# Side-chain recognition at a putative pre-16S rRNA nuclease

The target is a bacterial putative pre-16S rRNA nuclease.

Target sequence: MRILALDLGEKRIGLAISDETQTIARGLHVHIRRSLERDLEYLKGVVKAEEVELVVVGLPVNMDGTLGPKAQEAFAFQRQLNEELKVPVEVFDERLTTAEAERVLLEADLSRQKRKGLRDQLAAVLILQGYLDRRRRSTVS

Starting minibinder: DREEEFIIAALGFIYSYRRLRRAMERLAEAGEEGRREILREIANLIRALIGYLRYMERLIEEALQQ

Predicted complex (target, then binder):
């Protein structure tokens, strides 16, 4: 079973998926938003096709710790998903992963056009990887 | 796109490596109370690094078969 992470944007949703051992995150897709109903239907299909057991929604907390309109939209979306999906849906504070995504992209010295094309996928990947890292604690083998 | 998939995997590796470096710095400054938790974090980061490298290796092997 895999974990799916979502990076919610105004026009696009970045998707990242874990491997079956839930060790690493990879980019899955960037979905172009249509309507809430169509977006939910698309995500239900992904959850089934990829055998997802848990969905994580990035929570865009302001750097000062406050919850702005974007964070409230993420909560609303998480609630809708939780009602529509048969699997748990959690949120994950993306403040640290967002800052790190920018540093990683700049370090790679990619062109501006290339960075723009990869940004949404990378953001979702780092949300998911951050979640996986936090979740692994007492299962050292 | 296989090239983009490889680049994203490499960026995920870089992210995990940066976190490992920071965890190692915290370990060097930690007292005995926090040491075990930091070592557990380091082990998990190493596992992620290995996972990214194996994934990247598989992508290259697939490209060589084409």
């Amino acid at each position: 079973m895999r974990i799916l992470a979502l990076d919610l944007g105004e026009k696009r949703i970045g998707l990242a998926i874990s491997d079956e051992t839930q060790t690493i995150a990879r980019g899955l897709h960037v979905h172009i938003r249509r309507s809430l109903e169509r977006d939910l239907e698309y995500l239900k299909g992904v959850v089934k096709a990829e055998e997802v057991e848990l969905v994580v929604v990035g929570l865009p907390v302001n750097m000062d710790g406050t919850l702005g309109p974007k964070a409230q939209e993420a909560f609303a979306f998480q609630r809708q998903l939780n009602e529509e999906l048969k699997v748990p849906v959690e949120v994950f504070d993306e403040r640290l992963t967002t800052a790190e995504a920018e540093r990683v992209l700049l370090e790679a010295d990619l062109s501006r056009q290339k960075r723009k094309g990869l940004r949404d996928q990378l953001a979702a990947v780092l949300i998911l990887q951050g979640y996986l890292d936090r979740r692994r604690r007492s299962t050292v083998s | 796109d296989r090239e983009e998939e490889f680049i994203i995997a490499a960026l995920g590796f870089i992210y995990s490596y940066r976190r490992l470096r920071r965890a190692m710095e915290r370990l060097a400054e930690a007292g005995e109370e926090g040491r075990r938790e930091i070592l557990r974090e380091i082990a998990n980061l190493i596992r992620a690094l290995i996972g990214y490298l194996r994934y990247m290796e598989r992508l290259i092997e697939e490209a060589l078969q084409q």

All structures and binding effects here are computational predictions, with no experimental measurement behind them.

## 1. Positions 4 and 45

The binder's Glu4, in helix 1, rests on target Leu118, and Leu45, in helix 2, grazes target Asp133. The substitutions are Glu4 to Asp and Leu45 to Tyr. Put simply, they are predicted to make the binder stick more tightly, and this variant becomes the current lead.

Asp4 keeps the Leu118 contact and forms a salt bridge with target Lys114, while Tyr45 lies against Asp133. Either addition could outweigh the packing lost at binder Arg18 and Arg19.

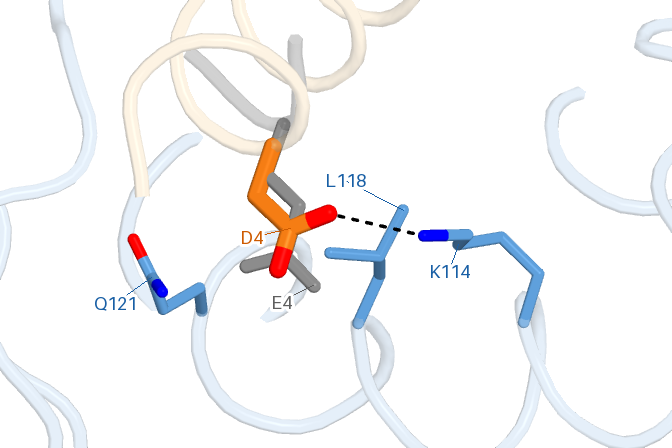
Glu4 to Asp near target Lys114, Leu118 and Gln121, with the old side chain gray, the new one orange and target residues blue. Throughout, dashed lines are the polar contacts of just the one model drawn; the description keeps to bonds found in a majority of the models.

## 2. Positions 5, 19, 48 and 55

Glu5 to Arg accompanies Arg19, Ala48 and Tyr55 to Met. Glu5 has no lasting contact, Arg19 grazes target Asp133, Ala48 brushes target Thr23, Ile24 and Gln129, and Tyr55 covers target Ile24 and Arg26. Edited this way, the binder is expected to bind much less strongly.

Met19 reaches target Glu100, Met48 meets Ile24 and Gln129, and Met55 keeps the tyrosine's partners. However, binder Tyr45 loses Asp133 and Tyr52 stops packing against Gln129. Met48 may crowd these neighbors, though no substitution is isolated.

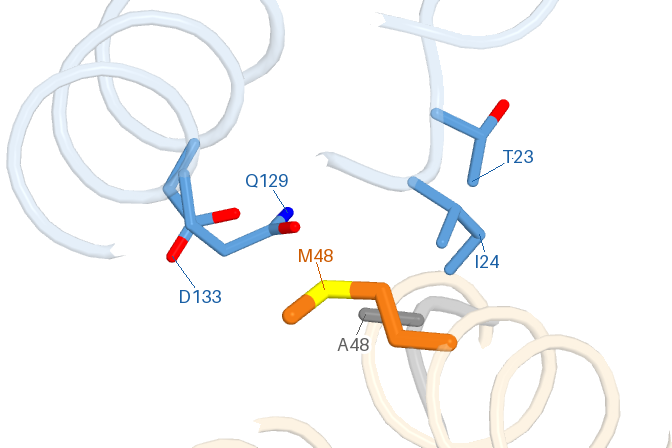
Ala48 to Met beside target Thr23, Ile24, Gln129 and Asp133.

## 3. Positions 15 and 45

Tyr15 to Lys replaces a ring lying against target Glu100, Leu126 and Gln129, and Tyr45 to Asn replaces the ring on target Asp133. For this variant, binding probably deteriorates sharply.

No reliable bound arrangement emerges, so new contacts cannot be assigned. Removing an aromatic surface from each helix plausibly costs too much packing, and lysine's charge is a poor match for Leu126.

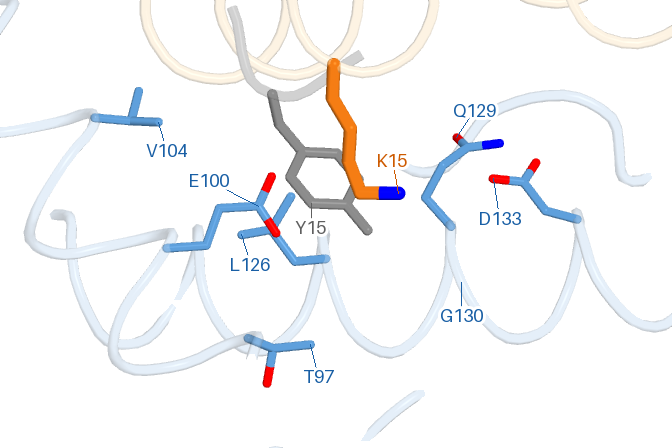
Tyr15 to Lys, with target residues including Glu100, Leu126 and Gln129.

## 4. Positions 29 and 44

Glu29 to Arg lies away from the interface, while Asn44 to His alters a residue just reaching target Asp133 and Arg136. If both are made, binding is likely to be comparable, and the current lead stands.

His44 packs against both target residues and hydrogen-bonds to Asp133, while binder Arg47 loses its packing on target Thr23. An exposed hydrogen bond may earn little because it replaces bonds to water.

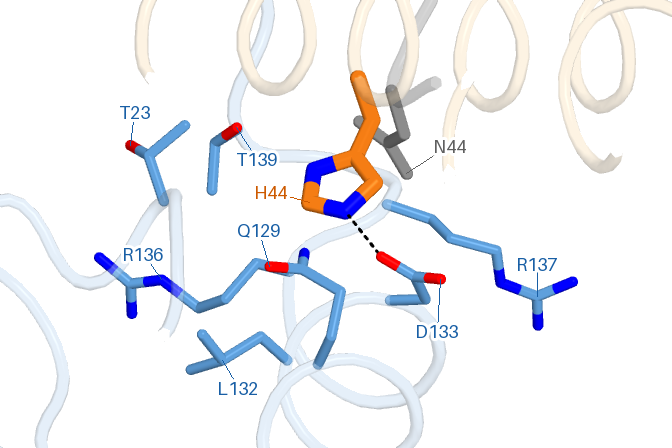
Asn44 to His near target Gln129, Asp133 and Arg136.

## 5. Positions 11, 12, 44 and 48

This variant combines Leu11 to Tyr, Gly12 to Ala, Asn44 to His and Ala48 to Val. Leu11 sits on target Val104 and Leu122, and Gly12 has no stable partner. Asn44 and Ala48 only skim the target, near Asp133 and Ile24 respectively. Put simply, the set is predicted to tighten binding, and all four substitutions enter the current lead.

Tyr11 keeps leucine's partners and adds target Glu107 and Ala108. Ala12 brushes target Leu122, Val125 and Leu126, His44 again bonds to Asp133, and Val48 makes only light contacts. Binder Asp4 switches its salt bridge to target Arg115, and Tyr15 gains target Ala101. Since His44 brought no evident gain earlier, fuller coverage of the nonpolar patch is an attractive explanation. Alanine also favors a helix more than glycine does.

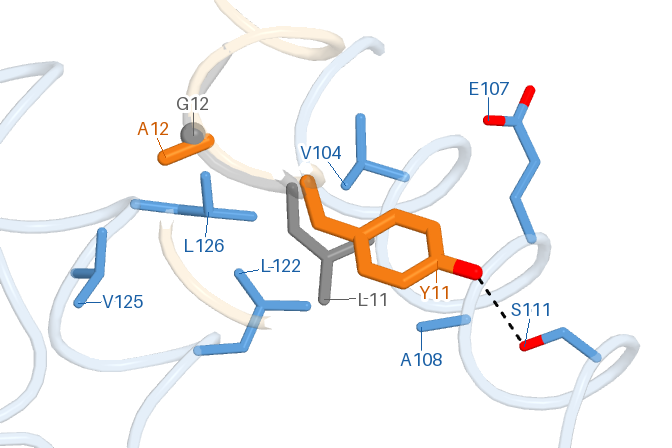
Leu11 to Tyr and Gly12 to Ala against target Val104, Glu107, Ala108, Leu122, Val125 and Leu126.

## 6. Positions 11 and 12

Tyr11 to Ala and Ala12 to Gly shrink the two residues facing the target patch around Val104, Leu122 and Val125. With these substitutions, the binder is expected to bind less strongly.

Ala11 retains only Leu122, Gly12 holds nothing steadily, and binder Tyr15 loses target Ala101. The pair appears to matter for filling this patch, although their separate shares remain unknown.

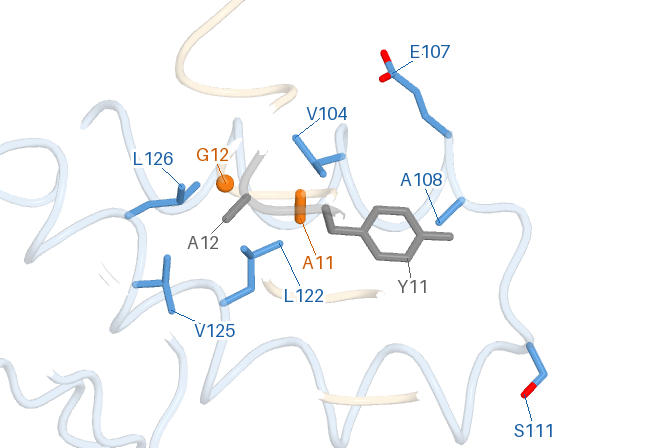
Tyr11 to Ala and Ala12 to Gly opposite target Val104, Ala108, Leu122 and Val125.

## 7. Positions 1, 11, 15 and 22

Asp1 to Leu accompanies Tyr11, Tyr15 and Arg22 to Phe. Asp1 is free of the target and Arg22 grazes target Glu100. The tyrosines cover nonpolar surface and also touch target Glu107 and Gln129, respectively. For this variant, binding probably weakens.

Phe11 trades Glu107 for target Leu105, Phe15 loses target Ala101 and Gln129, and neither Leu1 nor Phe22 finds a partner. Tyrosine's hydroxyl may suit the patch's polar rim, though the outer substitutions could also contribute.

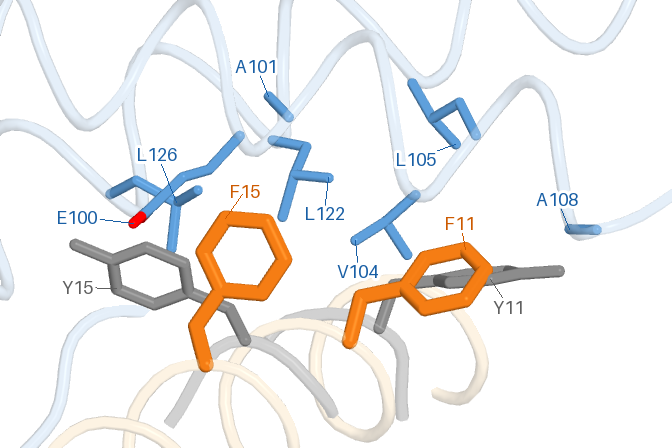
Tyr15 to Phe and Tyr11 to Phe among target Glu100, Val104, Leu105, Leu122 and Leu126.

## 8. Positions 23 and 47

The binder's Ala23 makes no regular contact, and Arg47 skims target Thr23. If Ala23 to Ser and Arg47 to Glu are made, binding is likely to be similar, so neither is kept.

Glu47 rests on Thr23 and forms a salt bridge with target Arg136. The charges are complementary, but the cost of shedding water may cancel their attraction.

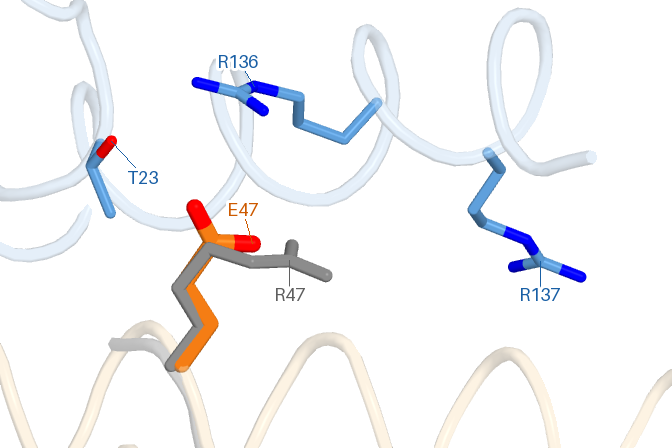
Arg47 to Glu near target Thr23, Arg136 and Arg137.

## 9. Positions 8, 11, 18 and 48

The substitutions are Ile8 to Thr, Tyr11 to Gln, Arg18 to Asn and Val48 to Ser. Ile8 nestles among target Leu118, Gln121, Leu122 and Val125, with Tyr11 covering the adjacent patch. Arg18 pairs with target Glu107, and Val48 brushes the target around Thr23. Put simply, this variant is predicted to stick far less tightly.

Thr8 keeps only Leu122, Gln11 only Leu122 and target Val104, and Asn18 loses the salt bridge. Ser48 gains a hydrogen bond to the Thr23 backbone, apparently too little to repay the lost hydrophobic burial and charge pairing.

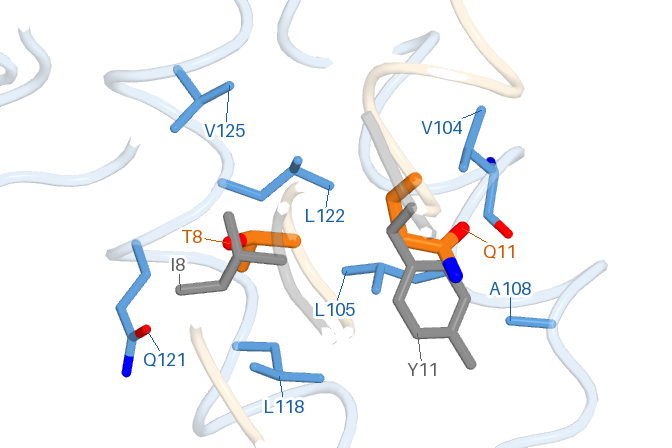
Tyr11 to Gln and Ile8 to Thr facing target Val104, Leu118, Leu122 and Val125.

## 10. Positions 1, 37, 52 and 55

Asp1 to Glu and Glu37 to Asp, both off the interface, join Tyr52 to Trp and Tyr55 to Arg. Tyr52 packs against target Ile24 and Gln129 and hydrogen-bonds to Gln129 and the target's Ala25 backbone. Tyr55 covers target Ile24 and Arg26. So edited, the binder is expected to bind much less strongly.

Trp52 contacts Ile24, Ala25 and target Val125 but makes neither hydrogen bond. Arg55 loses Ile24 and brings its positive charge close to Arg26. Either a misfitting bulky ring or charge repulsion could be responsible.

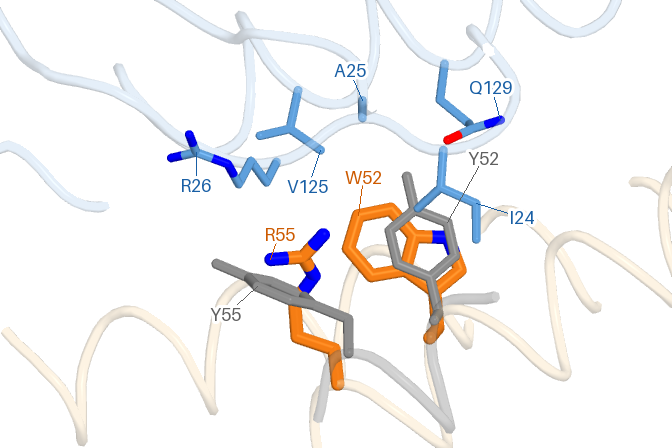
Tyr52 to Trp and Tyr55 to Arg near target Ile24, Ala25, Arg26 and Gln129.

## 11. Positions 51 and 60

Gly51 lies just within reach of target Ile24, while Ile60 has no target partner. For the variant with Gly51 to Gln and Ile60 to Val, binding probably persists unchanged, and the current lead remains.

Gln51 leans on target Thr23 and Ile24. There is room for a side chain here, but a flexible, polar one seems to add little.

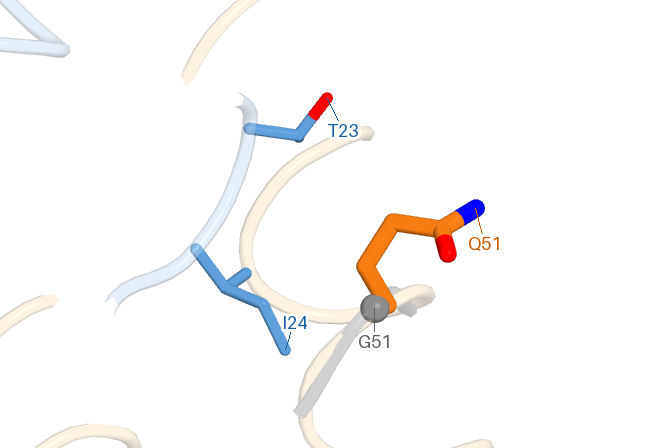
Gly51 to Gln beside target Thr23 and Ile24.

## 12. Positions 4, 14, 41 and 52

This variant carries Asp4 to Tyr, Ile14 to Arg, Glu41 to Trp and Tyr52 to Phe. Asp4 pairs with target Arg115, Ile14 skims target Val104 and Glu107, Glu41 is unengaged, and Tyr52 bonds to target Ala25 and Gln129. If all are made, binding is likely to be comparable, and none is carried forward.

Tyr4 packs on Arg115 and target Leu118 and bonds to the nearby backbone. Arg14 forms a salt bridge with Glu107, and Trp41 covers target Asp133 and Arg137, while binder Tyr45 loses Asp133. Phe52 preserves the ring's packing without its hydrogen bonds. Gains may offset losses, or those bonds may matter less than the ring's fit.

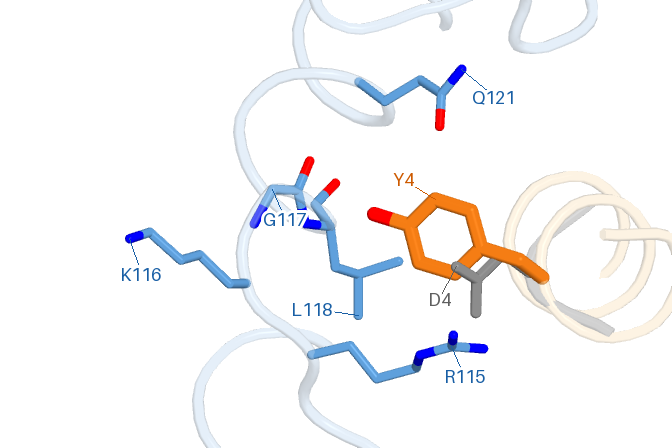
Asp4 to Tyr near target Arg115, Gly117 and Leu118.

## 13. Positions 4 and 48

Asp4 to Glu lengthens the partner of target Arg115, and Val48 to His enlarges a residue lightly touching target Thr23, Ile24, Gln129 and Asp133. Put simply, the pair is predicted to loosen binding.

Glu4 lies on target Leu118 without a salt bridge. His48 hydrogen-bonds to Gln129 and the Thr23 backbone, so the variant falls behind despite added bonds. The missing ion pair or the cost of burying histidine could explain this.

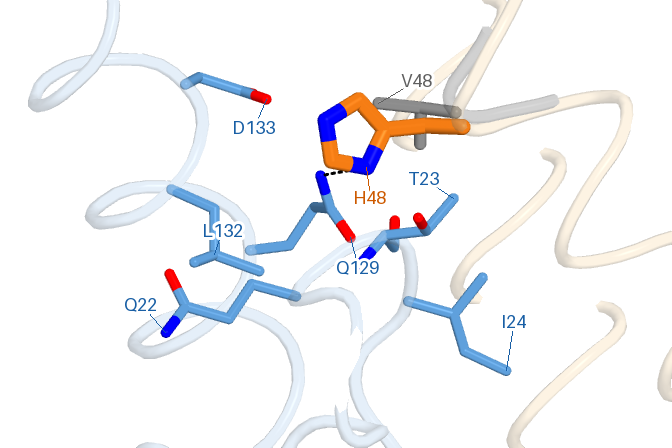
Val48 to His among target Thr23, Ile24, Gln129 and Asp133.

## 14. Positions 8 and 52

Ile8 to Gln alters the residue seated among target Leu118, Gln121, Leu122 and Val125. Tyr52 to Val replaces the ring between target Ile24 and Gln129. If the binder is edited this way, it is expected to bind far less strongly.

Gln8 hydrogen-bonds to Gln121 but abandons the nonpolar partners, and Val52 scarcely reaches Ile24. Binder Tyr45 and Tyr55 also lose contacts. Both helices appear to give up an anchor.

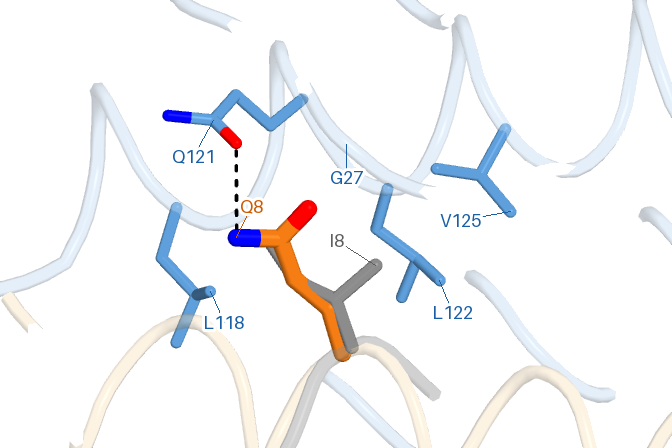
Ile8 to Gln facing target Leu118, Gln121, Leu122 and Val125.

## 15. Positions 32 and 47

Glu32 to Gly affects a residue clear of the target, and Arg47 to Glu revisits the light contact with target Thr23. For this variant, binding probably stays about the same, leaving the current lead in place.

The salt bridge from Glu47 to target Arg136 reappears. Its recurrence without a benefit suggests that it contributes little net energy.

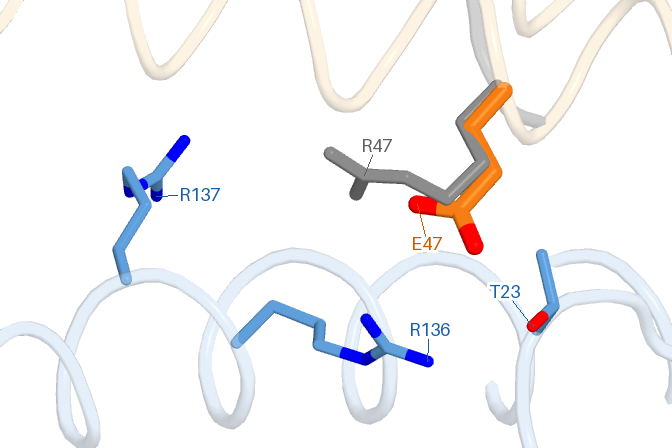
Arg47 to Glu with target Thr23, Arg136 and Arg137.

## 16. Positions 47 and 51

Arg47 and Gly51 skim target Thr23 and Ile24, respectively. If Arg47 to Glu and Gly51 to Gln are combined, binding is likely to be comparable, and neither is adopted.

Both form the contacts seen before, and binder Arg18 gains a salt bridge to target Glu100. Even together, these probably solvent-exposed interactions seem to add little.

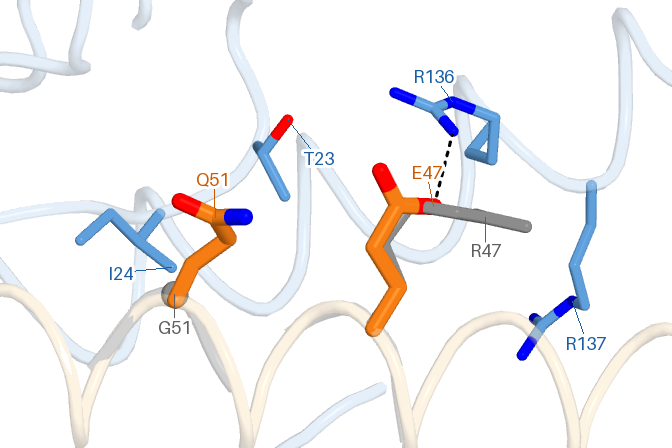
Arg47 to Glu and Gly51 to Gln near target Thr23, Ile24 and Arg136.

## 17. Positions 37, 41, 47 and 55

Glu37 to Asp and Glu41 to Asp shorten unengaged residues. Arg47 to Leu alters the light contact with target Thr23, and Tyr55 to Arg replaces the ring on target Ile24 and Arg26. Put simply, the binder is predicted to stick much as before, and the current lead stands.

Asp41 pairs with target Arg137, Leu47 only grazes Thr23, and Arg55 again approaches the like-charged Arg26. Because Asp37 and Arg55 are tolerated here, Trp52 becomes the likelier cause of the decline in variant 10, although Asp41 could be compensating.

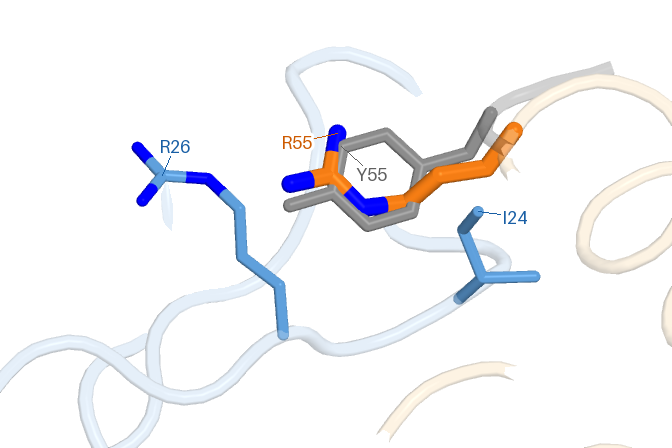
Tyr55 to Arg beside target Ile24 and Arg26.

## The resulting design and what the target favors

The best design overall is variant 5, carrying Asp4, Tyr11, Ala12, His44, Tyr45 and Val48. Its modelled interface is confident, and it is predicted to bind far better than the starting binder.

Final sequence: DREDEFIIAAYAFIYSYRRLRRAMERLAEAGEEGRREILREIAHYIRVLIGYLRYMERLIEEALQQ

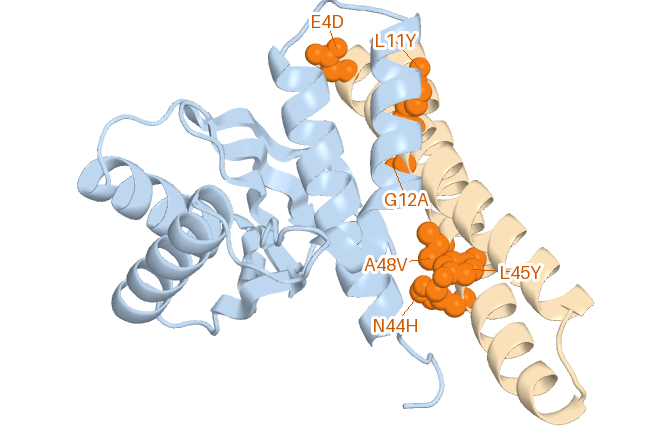
The final complex, with the target pale blue, the binder pale orange and side chains that differ from the start as orange spheres.

Because substitutions came in groups, individual preferences are inferences. On binder helix 1, the predictions favor covering the target's Val104, Leu118, Leu122, Val125 and Leu126 with a hydrophobic Ile8, a small Ala12 and tyrosines at 11 and 15 that also reach the polar rim. Asp4 and Arg18 flank this core, pairing with target Arg115 and Glu107.

On helix 2, they favor a tyrosine-sized ring at 52, between target Ile24 and Gln129, and a compact nonpolar residue at 48. Tyr45 and His44 meet target Asp133, though histidine's own benefit is unproven. Positions 47 and 51 appear permissive, and 55 may be too.

The predictions argue against small or strongly polar replacements at 8, 11 and 15, tryptophan or valine at 52, and probably bulky residues at 48. Extra salt bridges and hydrogen bonds at the edge bring little computed gain and do not appear to make up for lost packing in the core.